Q: What chemical problem does this site pose for a binder?

A: It is a mostly greasy, aromatic surface with charges at its edges. A binder must cover tryptophan, tyrosine, phenylalanine and leucine side chains, yet also satisfy nearby arginines, aspartates and exposed backbone. The target is a GFA family protein from Marivivens, and the binder is a 75-residue minibinder made of helices joined by loops. Both the structures and the changes in binding described here are computed by a model that scores predicted interfaces; none is measured.

Target sequence: MIEGQCLCGEVKFRFDGTPEYIAECNCGACRRYATLWAYGDHDTIEIEHGEMVVYFRNDKMLGFYSCAKCGCTTHWDGAEPGYRGRRAVNMRLAEPEDIKDIRIRHFDGRDTWTYLD

Starting binder sequence: SKEAVEAFLEEQFGHDVYEPMLDDLSPKGIKLLHKRVYDFLEELGVDLSGIDPKDYSPKSIREMVRIAREWVRSQ

The predicted pose of the binder on its target:
């Protein structure tokens, strides 16, 4: 179990177990949000939150969610009605000691669509 | 084989990058990924007759992934 929260505490997440890796993606969105993604689904990730600011991609298949109060980007999720597929939480919001031993993989989402390691 | 397609889909589209990141990929990256997916699936016998191999778009990549996942379930 790994827990994280935004700066003001309005958004809290719980990740069931320990992910095999967390991903740092260099695409335009991820590098600007400065995120470390742990991927799961709606059974492995629980999120409690108040008001969110959402940035949708142009087809609305994906939302990047940030706390409306403090601005921390907390997760991305599918935006389709009834979606229960993959989602991710931003492990920069977890305590550093809880994630320090987890492998970080670097995904080239900008140019090649491959993991660099 | 079914296992090879499953492994490919999991590696490329299963964990962390499929839906959220395709719209942010560079035009060069879209072309490279489209070719990679098309060539791999064609080599393994997945029917891509409805896919234009030169339609380098996130939409076309998503459609190939959908086709491949359905193909796997039918095996």
């Amino acid at each position: 179990m790994i827990e994280g929260q935004c700066l003001c505490g309005e958004v809290k997440f719980r990740f069931d177990g320990t992910p095999e890796y967390i991903a740092e993606c260099n695409c335009g969105a991820c590098r600007r949000y400065a995120t470390l993604w742990a991927y799961g689904d709606h059974d492995t990730i629980e999120i409690e939150h108040g008001e969110m600011v959402v940035y949708f991609r142009n087809d609305k298949m994906l939302g990047f969610y940030s706390c409306a109060k403090c601005g921390c980007t907390t997760h991305w999720d599918g935006a389709e009605p009834g979606y229960r597929g993959r989602r991710a939480v931003n492990m920069r919001l977890a305590e550093p000691e809880d994630i320090k031993d987890i492998r970080i993989r670097h995904f080239d989402g900008r140019d090649t669509w491959t993991y660099l390691d | 084989s079914k296992e090879a397609v499953e492994a490919f889909l999991e590696e490329q589209f299963g964990h962390d990058v499929y839906e959220p990141m395709l719209d942010d990929l560079s035009p060069k990256g879209i072309k490279l990924l489209h070719k990679r997916v098309y060539d791999f699936l064609e080599e393994l016998g997945v029917d891509l007759s409805g896919i234009d191999p030169k339609d380098y778009s996130p939409k076309s990549i998503r459609e190939m992934v959908r086709i491949a996942r359905e193909w796997v379930r039918s095996q």

Q: How does the starting design meet that surface?

A: Binder helix 2 does much of the work. Its Pro20 lies against target Leu62, Phe64 and Trp76, its Met21 reaches Cys25, Cys27, Cys30, Phe64 and Trp113, and its Asp24 forms a salt bridge with target Arg57. Binder Leu25, in the loop that follows, covers target Gly109 to Asp111 and Trp113, while Leu33 on helix 3 also rests on Trp113. One awkward spot is binder Asp23, which sits close to target Asp59, a like charge. Each round below tests one or two replacements against the incumbent, the best design so far.

## Round 1: Ser26Tyr

Q: Ser26 lies in the loop between binder helices 2 and 3. What does a much larger tyrosine do there?

A: Predicted affinity decreases, and the starting design remains the incumbent. Ser26 makes two kinds of hydrogen bond to the backbone of target Arg110, one from its own backbone and one from its side chain. With Tyr26 the model finds no placement it trusts. The likely reason is size: tyrosine is far bulkier than serine.

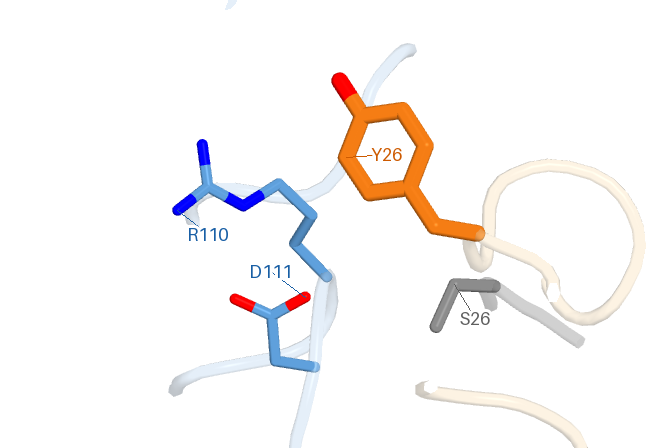
Ser26Tyr near target Arg110 and Asp111, with the old side chain in gray, the new one in orange and the target's residues in blue. Here and below, any dashes link polar atoms that lie close in one sampled model; the text goes by what most predictions agree on, which may be fewer bonds.

## Round 2: His15Phe

Q: His15 sits in the loop after binder helix 1. Does phenylalanine serve as well?

A: Predicted affinity is about the same, so the replacement is not kept. The backbone of His15 hydrogen-bonds to target Arg86; Phe15 only grazes that residue. Elsewhere, Pro20 loses Trp76, Met21 loses Cys30 and Leu25 loses Gly109. The contacts alone would suggest a loss, so they do not explain the level result.

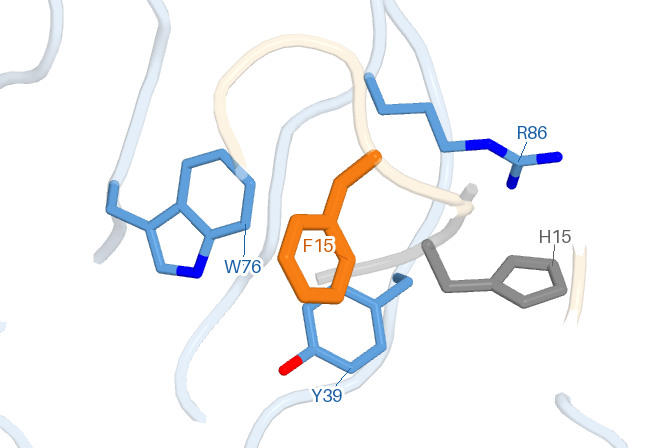
His15Phe near target Tyr39, Trp76 and Arg86, with the old binder laid onto the new pose.

## Round 3: Phe13Val

Q: What if Phe13, near the end of binder helix 1, shrinks to valine?

A: Predicted affinity decreases, and the incumbent stands. Phe13 has only slight contact with target Trp113, and Val13 has no reliably predicted position. Valine is smaller and not aromatic, so it probably offers less to a tryptophan, even where the original contact is light.

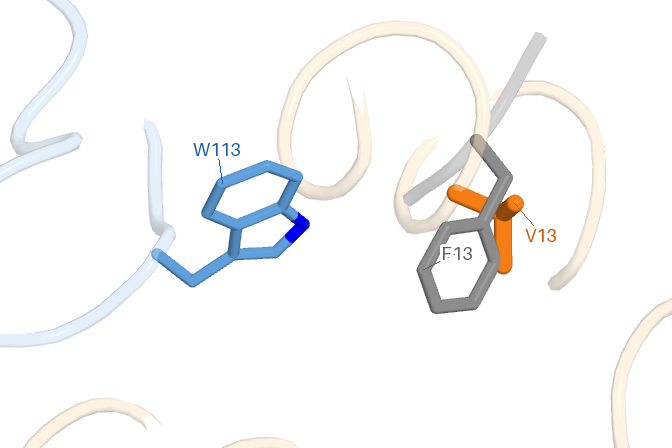
Phe13Val near target Trp113, with the variant laid onto the earlier design's pose.

## Round 4: Ser26Ala/Leu33Gln

Q: Here the loop serine becomes alanine while Leu33, on binder helix 3, becomes glutamine. How does the pair fare?

A: The pair lowers predicted affinity and is dropped. Ser26 hydrogen-bonds to the backbone of target Arg110, and Leu33 rests on target Trp113; neither new residue is placed with confidence. Alanine has no hydroxyl to hydrogen-bond with, and glutamine is polar where leucine was greasy, so either could plausibly hurt. The round cannot say which does.

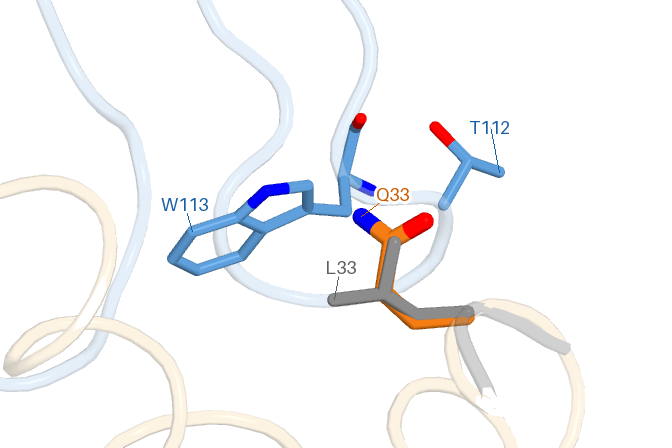
Leu33Gln near target Thr112 and Trp113, with the variant laid onto the earlier design's pose.

## Round 5: Pro20Leu

Q: Pro20 opens binder helix 2. Does leucine, another nonpolar residue, improve on it?

A: No real change in predicted affinity, and proline stays in the incumbent. Pro20 lies against target Leu62, Phe64 and Trp76. Leu20 gives up all three and instead hydrogen-bonds through its backbone to Asn58. His15 also loses its backbone bond to Arg86, and Leu25 loses Gly109. Why these shifts should balance out is not clear from the contacts.

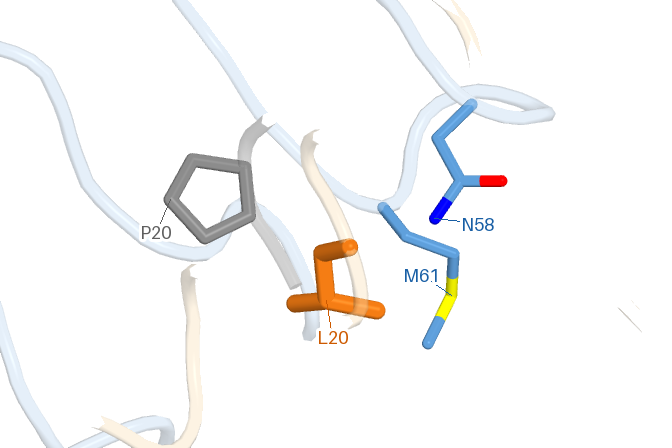
Pro20Leu near target Asn58 and Met61, with the old binder laid onto the new pose.

## Round 6: Leu25Met

Q: Leu25 follows binder helix 2. What happens when it becomes methionine, also nonpolar but unbranched?

A: Predicted affinity increases sharply, and Leu25Met joins the incumbent. Met25 still covers target Arg110, Asp111 and Trp113, though it leaves Gly109. Around it, binder Glu19 gains a hydrogen bond and packing with Tyr83, and Asp24 gains a backbone-to-backbone hydrogen bond with Gly28. Against that, Pro20 loses Trp76 and Arg36 loses its bond to the backbone of Trp113. Methionine's longer, more flexible chain may suit this patch better, but its own contacts do not account for so large a gain.

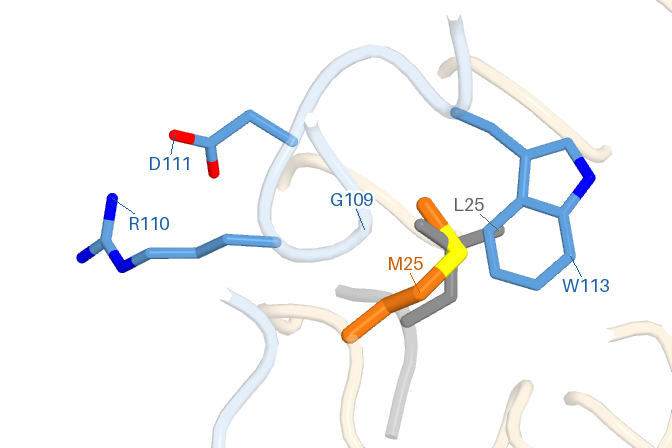
Leu25Met near target Gly109, Arg110, Asp111 and Trp113.

## Round 7: Met21Leu/Asp23His

Q: Two neighbours on binder helix 2 change together, methionine to leucine and aspartate to histidine. Is helix 2 tolerant?

A: Predicted affinity falls a long way, and both replacements are discarded. In the incumbent, Met21 touches target Leu62 and Phe64; Leu21 keeps only Leu62. Asp23 hydrogen-bonds to the backbone of Asn58, whereas His23 bonds to that residue's side chain. Glu19 also loses Tyr83, and Asp24 no longer packs on Gly28. Losing the negative charge of Asp23 near target Arg57 may matter, but the two replacements cannot be separated.

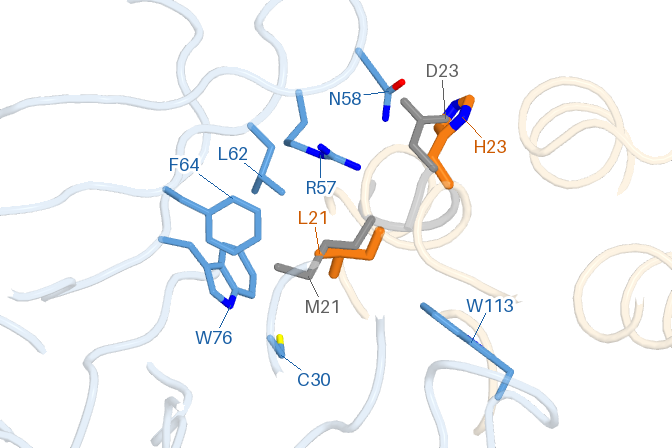
Met21Leu and Asp23His near target Cys30, Arg57, Asn58, Leu62, Phe64, Trp76 and Trp113.

## Round 8: Pro20Ile/Met21His

Q: At the same helix, proline now becomes isoleucine and methionine becomes histidine. Does this pair do better or worse?

A: Predicted affinity increases, and both replacements enter the incumbent. Pro20 had been sitting over target Asn58, Met61 and Tyr83; Ile20 settles instead on Arg57, Leu62, Gly63, Phe64 and Trp76. Met21 had touched Leu62 and Phe64, while His21 lies against Cys25 and Trp113 and hydrogen-bonds to Tyr39. Asp23 gains contact with Arg57, though Glu19 loses Tyr83 and Arg62 loses its hydrogen bond to Asn58. A plausible reading is that a greasy residue now meets the greasy patch while a polar one meets the tyrosine, with the credit shared.

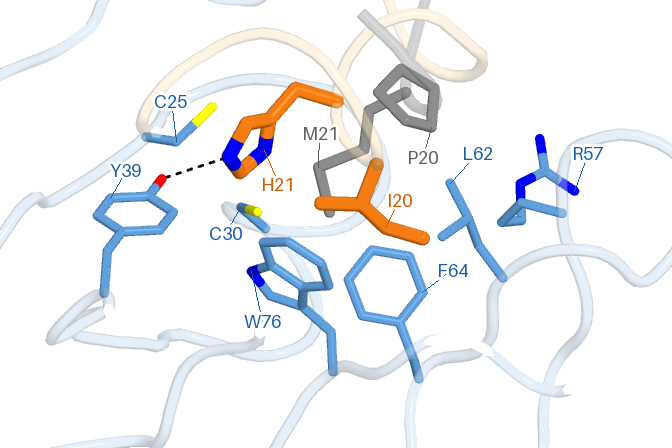
Pro20Ile and Met21His near target Cys25, Cys30, Tyr39, Arg57, Leu62, Phe64 and Trp76.

## Round 9: His21Thr

Q: Can a smaller polar residue, threonine, stand in for His21?

A: It cannot by this model: predicted affinity decreases and histidine stays. His21 touches target Cys25 and Trp113 and hydrogen-bonds to Tyr39. Thr21 loses all of these and moves to Leu62 and Trp76. Gln12 and His15 pick up some new contacts, but Ile20 loses Phe64 and Val17 loses Tyr115. Threonine is smaller and not aromatic, which probably leaves it unable to fill histidine's place.

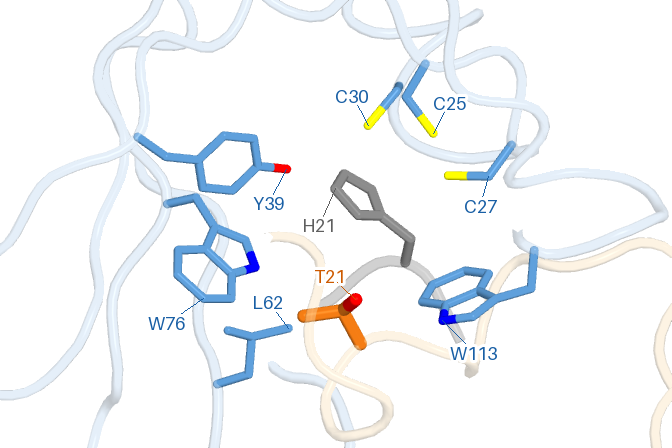
His21Thr near target Cys25, Cys27, Cys30, Tyr39, Leu62, Trp76 and Trp113.

## Round 10: Tyr18Pro

Q: Tyr18 sits in the loop leading into binder helix 2. What does the compact, nonpolar proline do in its place?

A: Predicted affinity increases, and Pro18 becomes part of the incumbent. Tyr18 had only a glancing contact with target Trp113, but Pro18 rests on Tyr39 and Trp76. The cost is that Asp16 loses Tyr39 and Val17 loses Tyr115. Proline's small nonpolar ring likely suits these two aromatic residues.

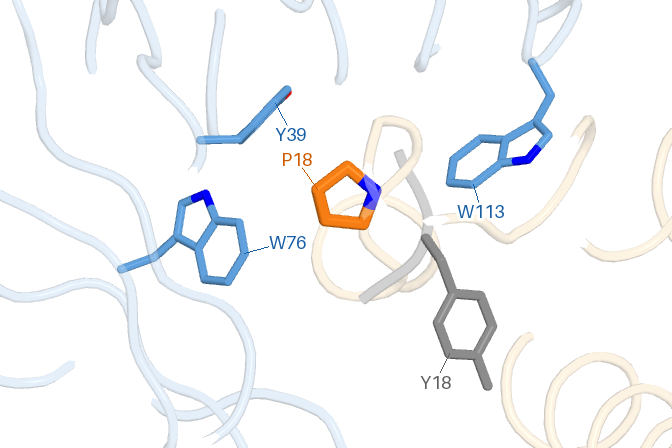
Tyr18Pro near target Tyr39, Trp76 and Trp113.

## Round 11: Gly29Asn

Q: Gly29 begins binder helix 3. Is there room for asparagine?

A: Predicted affinity decreases sharply, so glycine is retained. Gly29 lightly brushes target Arg110 and Asp111, and Asn29 has no dependable placement. Glycine has no side chain, so the added bulk is the likeliest problem.

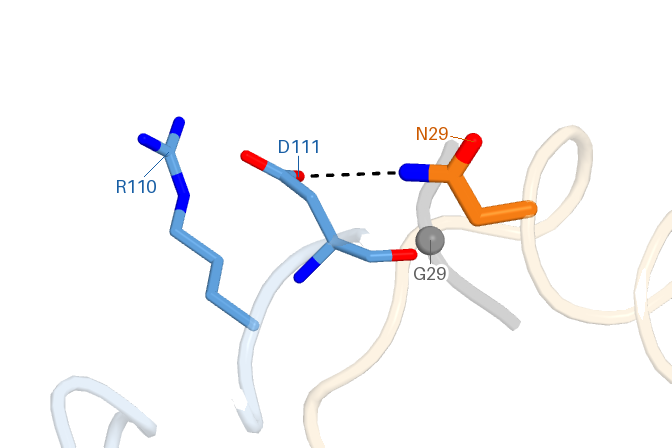
Gly29Asn near target Arg110 and Asp111.

## Round 12: Pro18Val/Met25Glu

Q: Two loop positions change at once, proline to valine and methionine to the charged glutamate. What follows?

A: A steep drop in predicted affinity, and the incumbent is unchanged. Pro18 rests on target Tyr39 and Trp76, and Met25 on Arg110 and Trp113; the model cannot confidently place either substitute. Putting a charge beside Trp113 is a plausible cause, but valine's share is unknown.

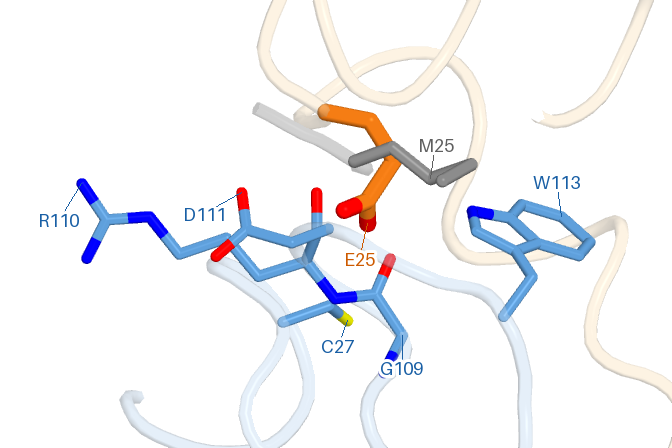
Met25Glu near target Cys27, Gly109, Arg110, Asp111 and Trp113.

## Round 13: Ile20Asp/Leu33Met

Q: Ile20 becomes aspartate on helix 2 while Leu33 becomes methionine on helix 3. Does the incumbent gain?

A: Far from it: predicted affinity decreases sharply, and neither replacement is kept. Ile20 covers target Arg57, Leu62, Phe64 and Trp76, whereas Asp20 turns to Asn58 and Tyr83, keeping only Leu62. Met33 still rests on Trp113. His15 gains Phe107 and Trp113 but loses its backbone bond to Arg86, Asp16 loses its backbone bond to Tyr115, and Pro18 loses Tyr39. A charged residue on a nonpolar patch is the likelier culprit, though the pair was not split.

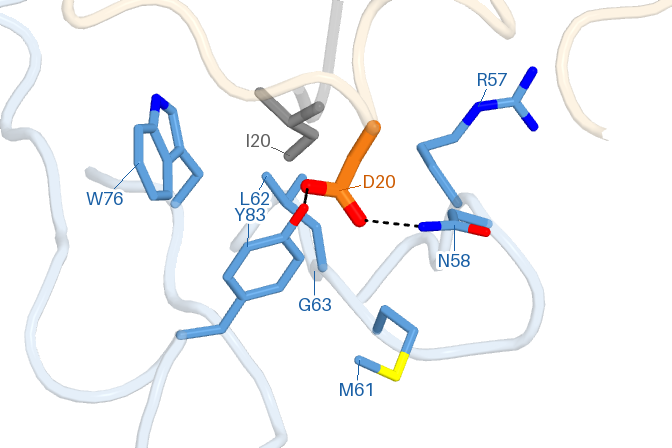
Ile20Asp near target Arg57, Asn58, Met61, Leu62, Gly63, Trp76 and Tyr83.

## Round 14: Gly29Pro/Leu33Phe

Q: Helix 3 now takes proline at its start and phenylalanine further along. Does it cope?

A: Predicted affinity drops heavily, and the incumbent holds. Pro29 packs against target Asp111, which Gly29 only brushed, and Phe33 stays on Trp113 as Leu33 did. The losses are at a distance: the backbone bonds of Gln12 to Trp113, His15 to Arg86 and Asp16 to Tyr115 all go, while His15 gains Phe107 and Trp113. Both new side chains are bulkier than the old, which may force this shift, but the blame cannot be divided.

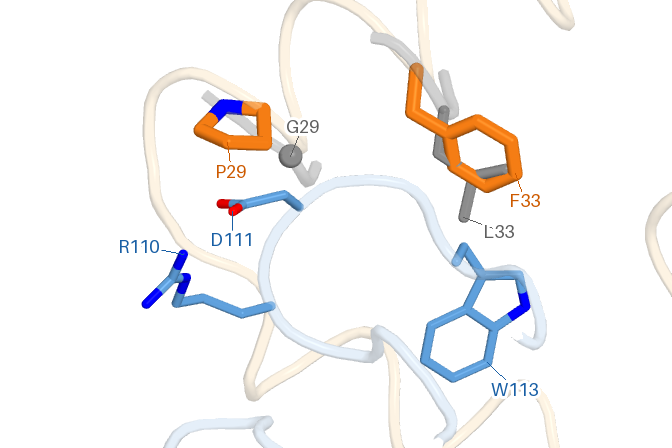
Gly29Pro and Leu33Phe near target Arg110, Asp111 and Trp113.

## Round 15: Arg62Pro

Q: Arg62 lies on binder helix 4, at the edge of the interface. Does proline do as well?

A: Predicted affinity decreases sharply, and arginine remains. Arg62 packs on target Asn58, and Pro62 has no lasting contact with the target. Lys59 of the binder does gain a salt bridge with target Asp59. Proline is shorter and uncharged, which fits the lost contact, but that contact seems too small to explain the size of the fall.

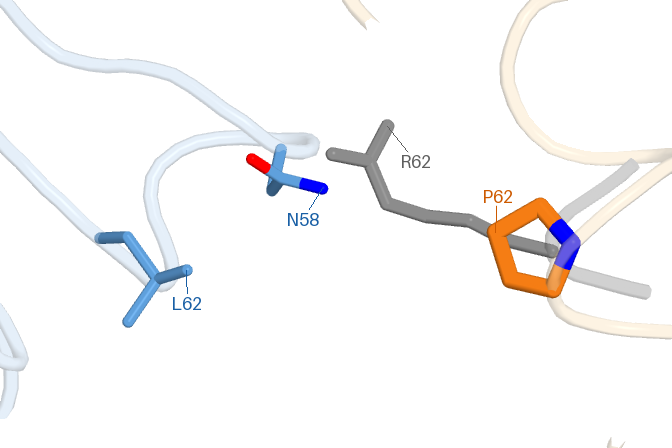
Arg62Pro near target Asn58 and Leu62.

## Round 16: Arg36Gln

Q: Arg36, on binder helix 3, becomes the neutral glutamine. How much depends on it?

A: Very little, it seems: predicted affinity holds steady, and the incumbent keeps arginine. The side chain of Arg36 hydrogen-bonds to the backbone of target Thr112, and Gln36 makes no stable contact. That bond probably contributes little in the model.

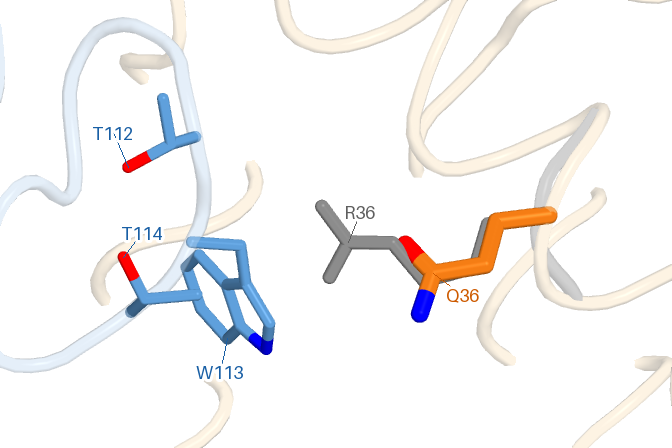
Arg36Gln near target Thr112, Trp113 and Thr114.

## Round 17: His15Tyr/His21Arg

Q: Both interface histidines change, one to tyrosine and one to arginine. Can larger residues gain more?

A: Predicted affinity decreases, so both histidines stay. Tyr15 swaps the backbone bond to target Arg86 for side-chain bonds to the backbone of Gly40 and Asp41, and packs on Gly40 and Arg86. Arg21 keeps the hydrogen bond to Tyr39 and the contact with Trp113, and adds Leu62 and Trp76, but leaves Cys25 and Cys27. Nearby, Asp16 loses its backbone bond to Tyr115 and Pro18 loses Tyr39. With gains and losses mixed, the contacts do not settle the cause.

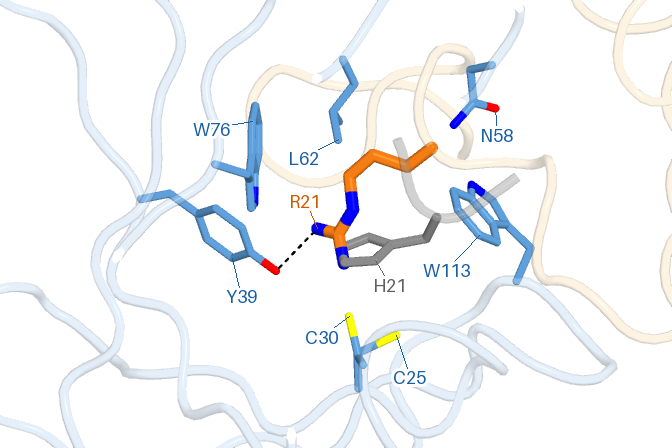
His21Arg near target Cys25, Cys30, Tyr39, Asn58, Leu62, Trp76 and Trp113.

## Round 18: Asp16Pro/Arg36Asp

Q: Asp16, in the loop after helix 1, becomes proline, and Arg36 becomes aspartate. What is the result?

A: Predicted affinity decreases sharply, and the incumbent is untouched. Asp16 hydrogen-bonds to target Tyr21 and, through its backbone, to Tyr115; Pro16 has neither bond and packs on Tyr39. Asp36 makes no stable contact, and His15 loses its backbone bond to Arg86. Proline cannot replace aspartate's polar side chain, a likely factor, but the charge reversal at position 36 was not tested alone.

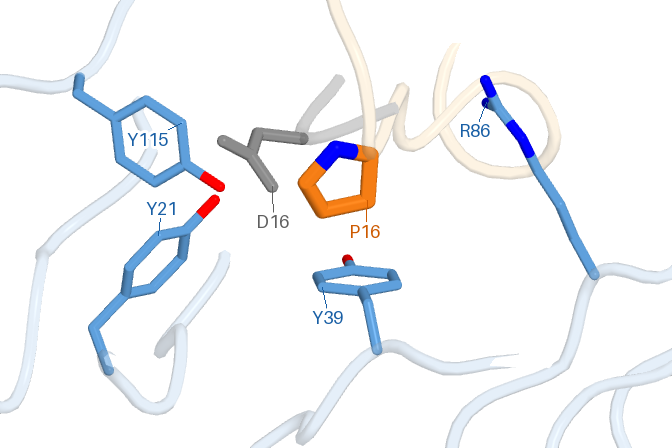
Asp16Pro near target Tyr21, Tyr39, Arg86 and Tyr115.

## The best design

Q: Which design stands at the end?

A: It is the starting binder with Tyr18Pro, Pro20Ile, Met21His and Leu25Met, and its predicted affinity is far higher than the start's.

Final binder sequence: SKEAVEAFLEEQFGHDVPEIHLDDMSPKGIKLLHKRVYDFLEELGVDLSGIDPKDYSPKSIREMVRIAREWVRSQ

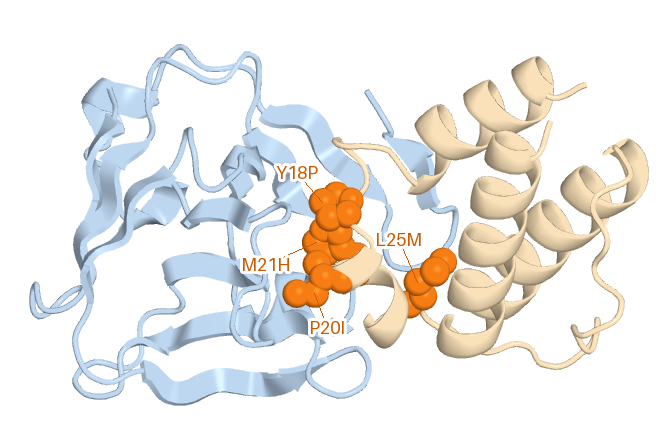
The whole final complex, with the target in pale blue, the binder in pale orange and the side chains that differ from the start as orange spheres.

## What this target wants

Q: What do the predictions favor in a binder for this site?

A: They favor nonpolar side chains over the aromatic and leucine patch. Isoleucine at position 20 covers target Leu62, Phe64 and Trp76, and proline at 18 meets Tyr39 and Trp76. Methionine at 25 is strongly preferred to leucine beside Arg110 and Trp113. Charge at 20 or 25 appears risky, though both such tests came in pairs.

Position 21 favors histidine, which combines contact with Trp113 and a hydrogen bond to Tyr39; threonine alone does worse, and arginine does worse in a pair. Phe13 is better left aromatic than cut to valine. Small residues suit the turn into helix 3: serine at 26 rather than tyrosine, and glycine at 29 rather than asparagine. Arg62 is worth keeping, for reasons the contacts only partly show.

Other lessons are looser. Asp16, Asp23 and Leu33 changed only alongside other residues, so caution there is sensible but unproven. Position 15 accepts phenylalanine, and position 36 accepts glutamine, without a clear change, which makes them the more forgiving places to vary.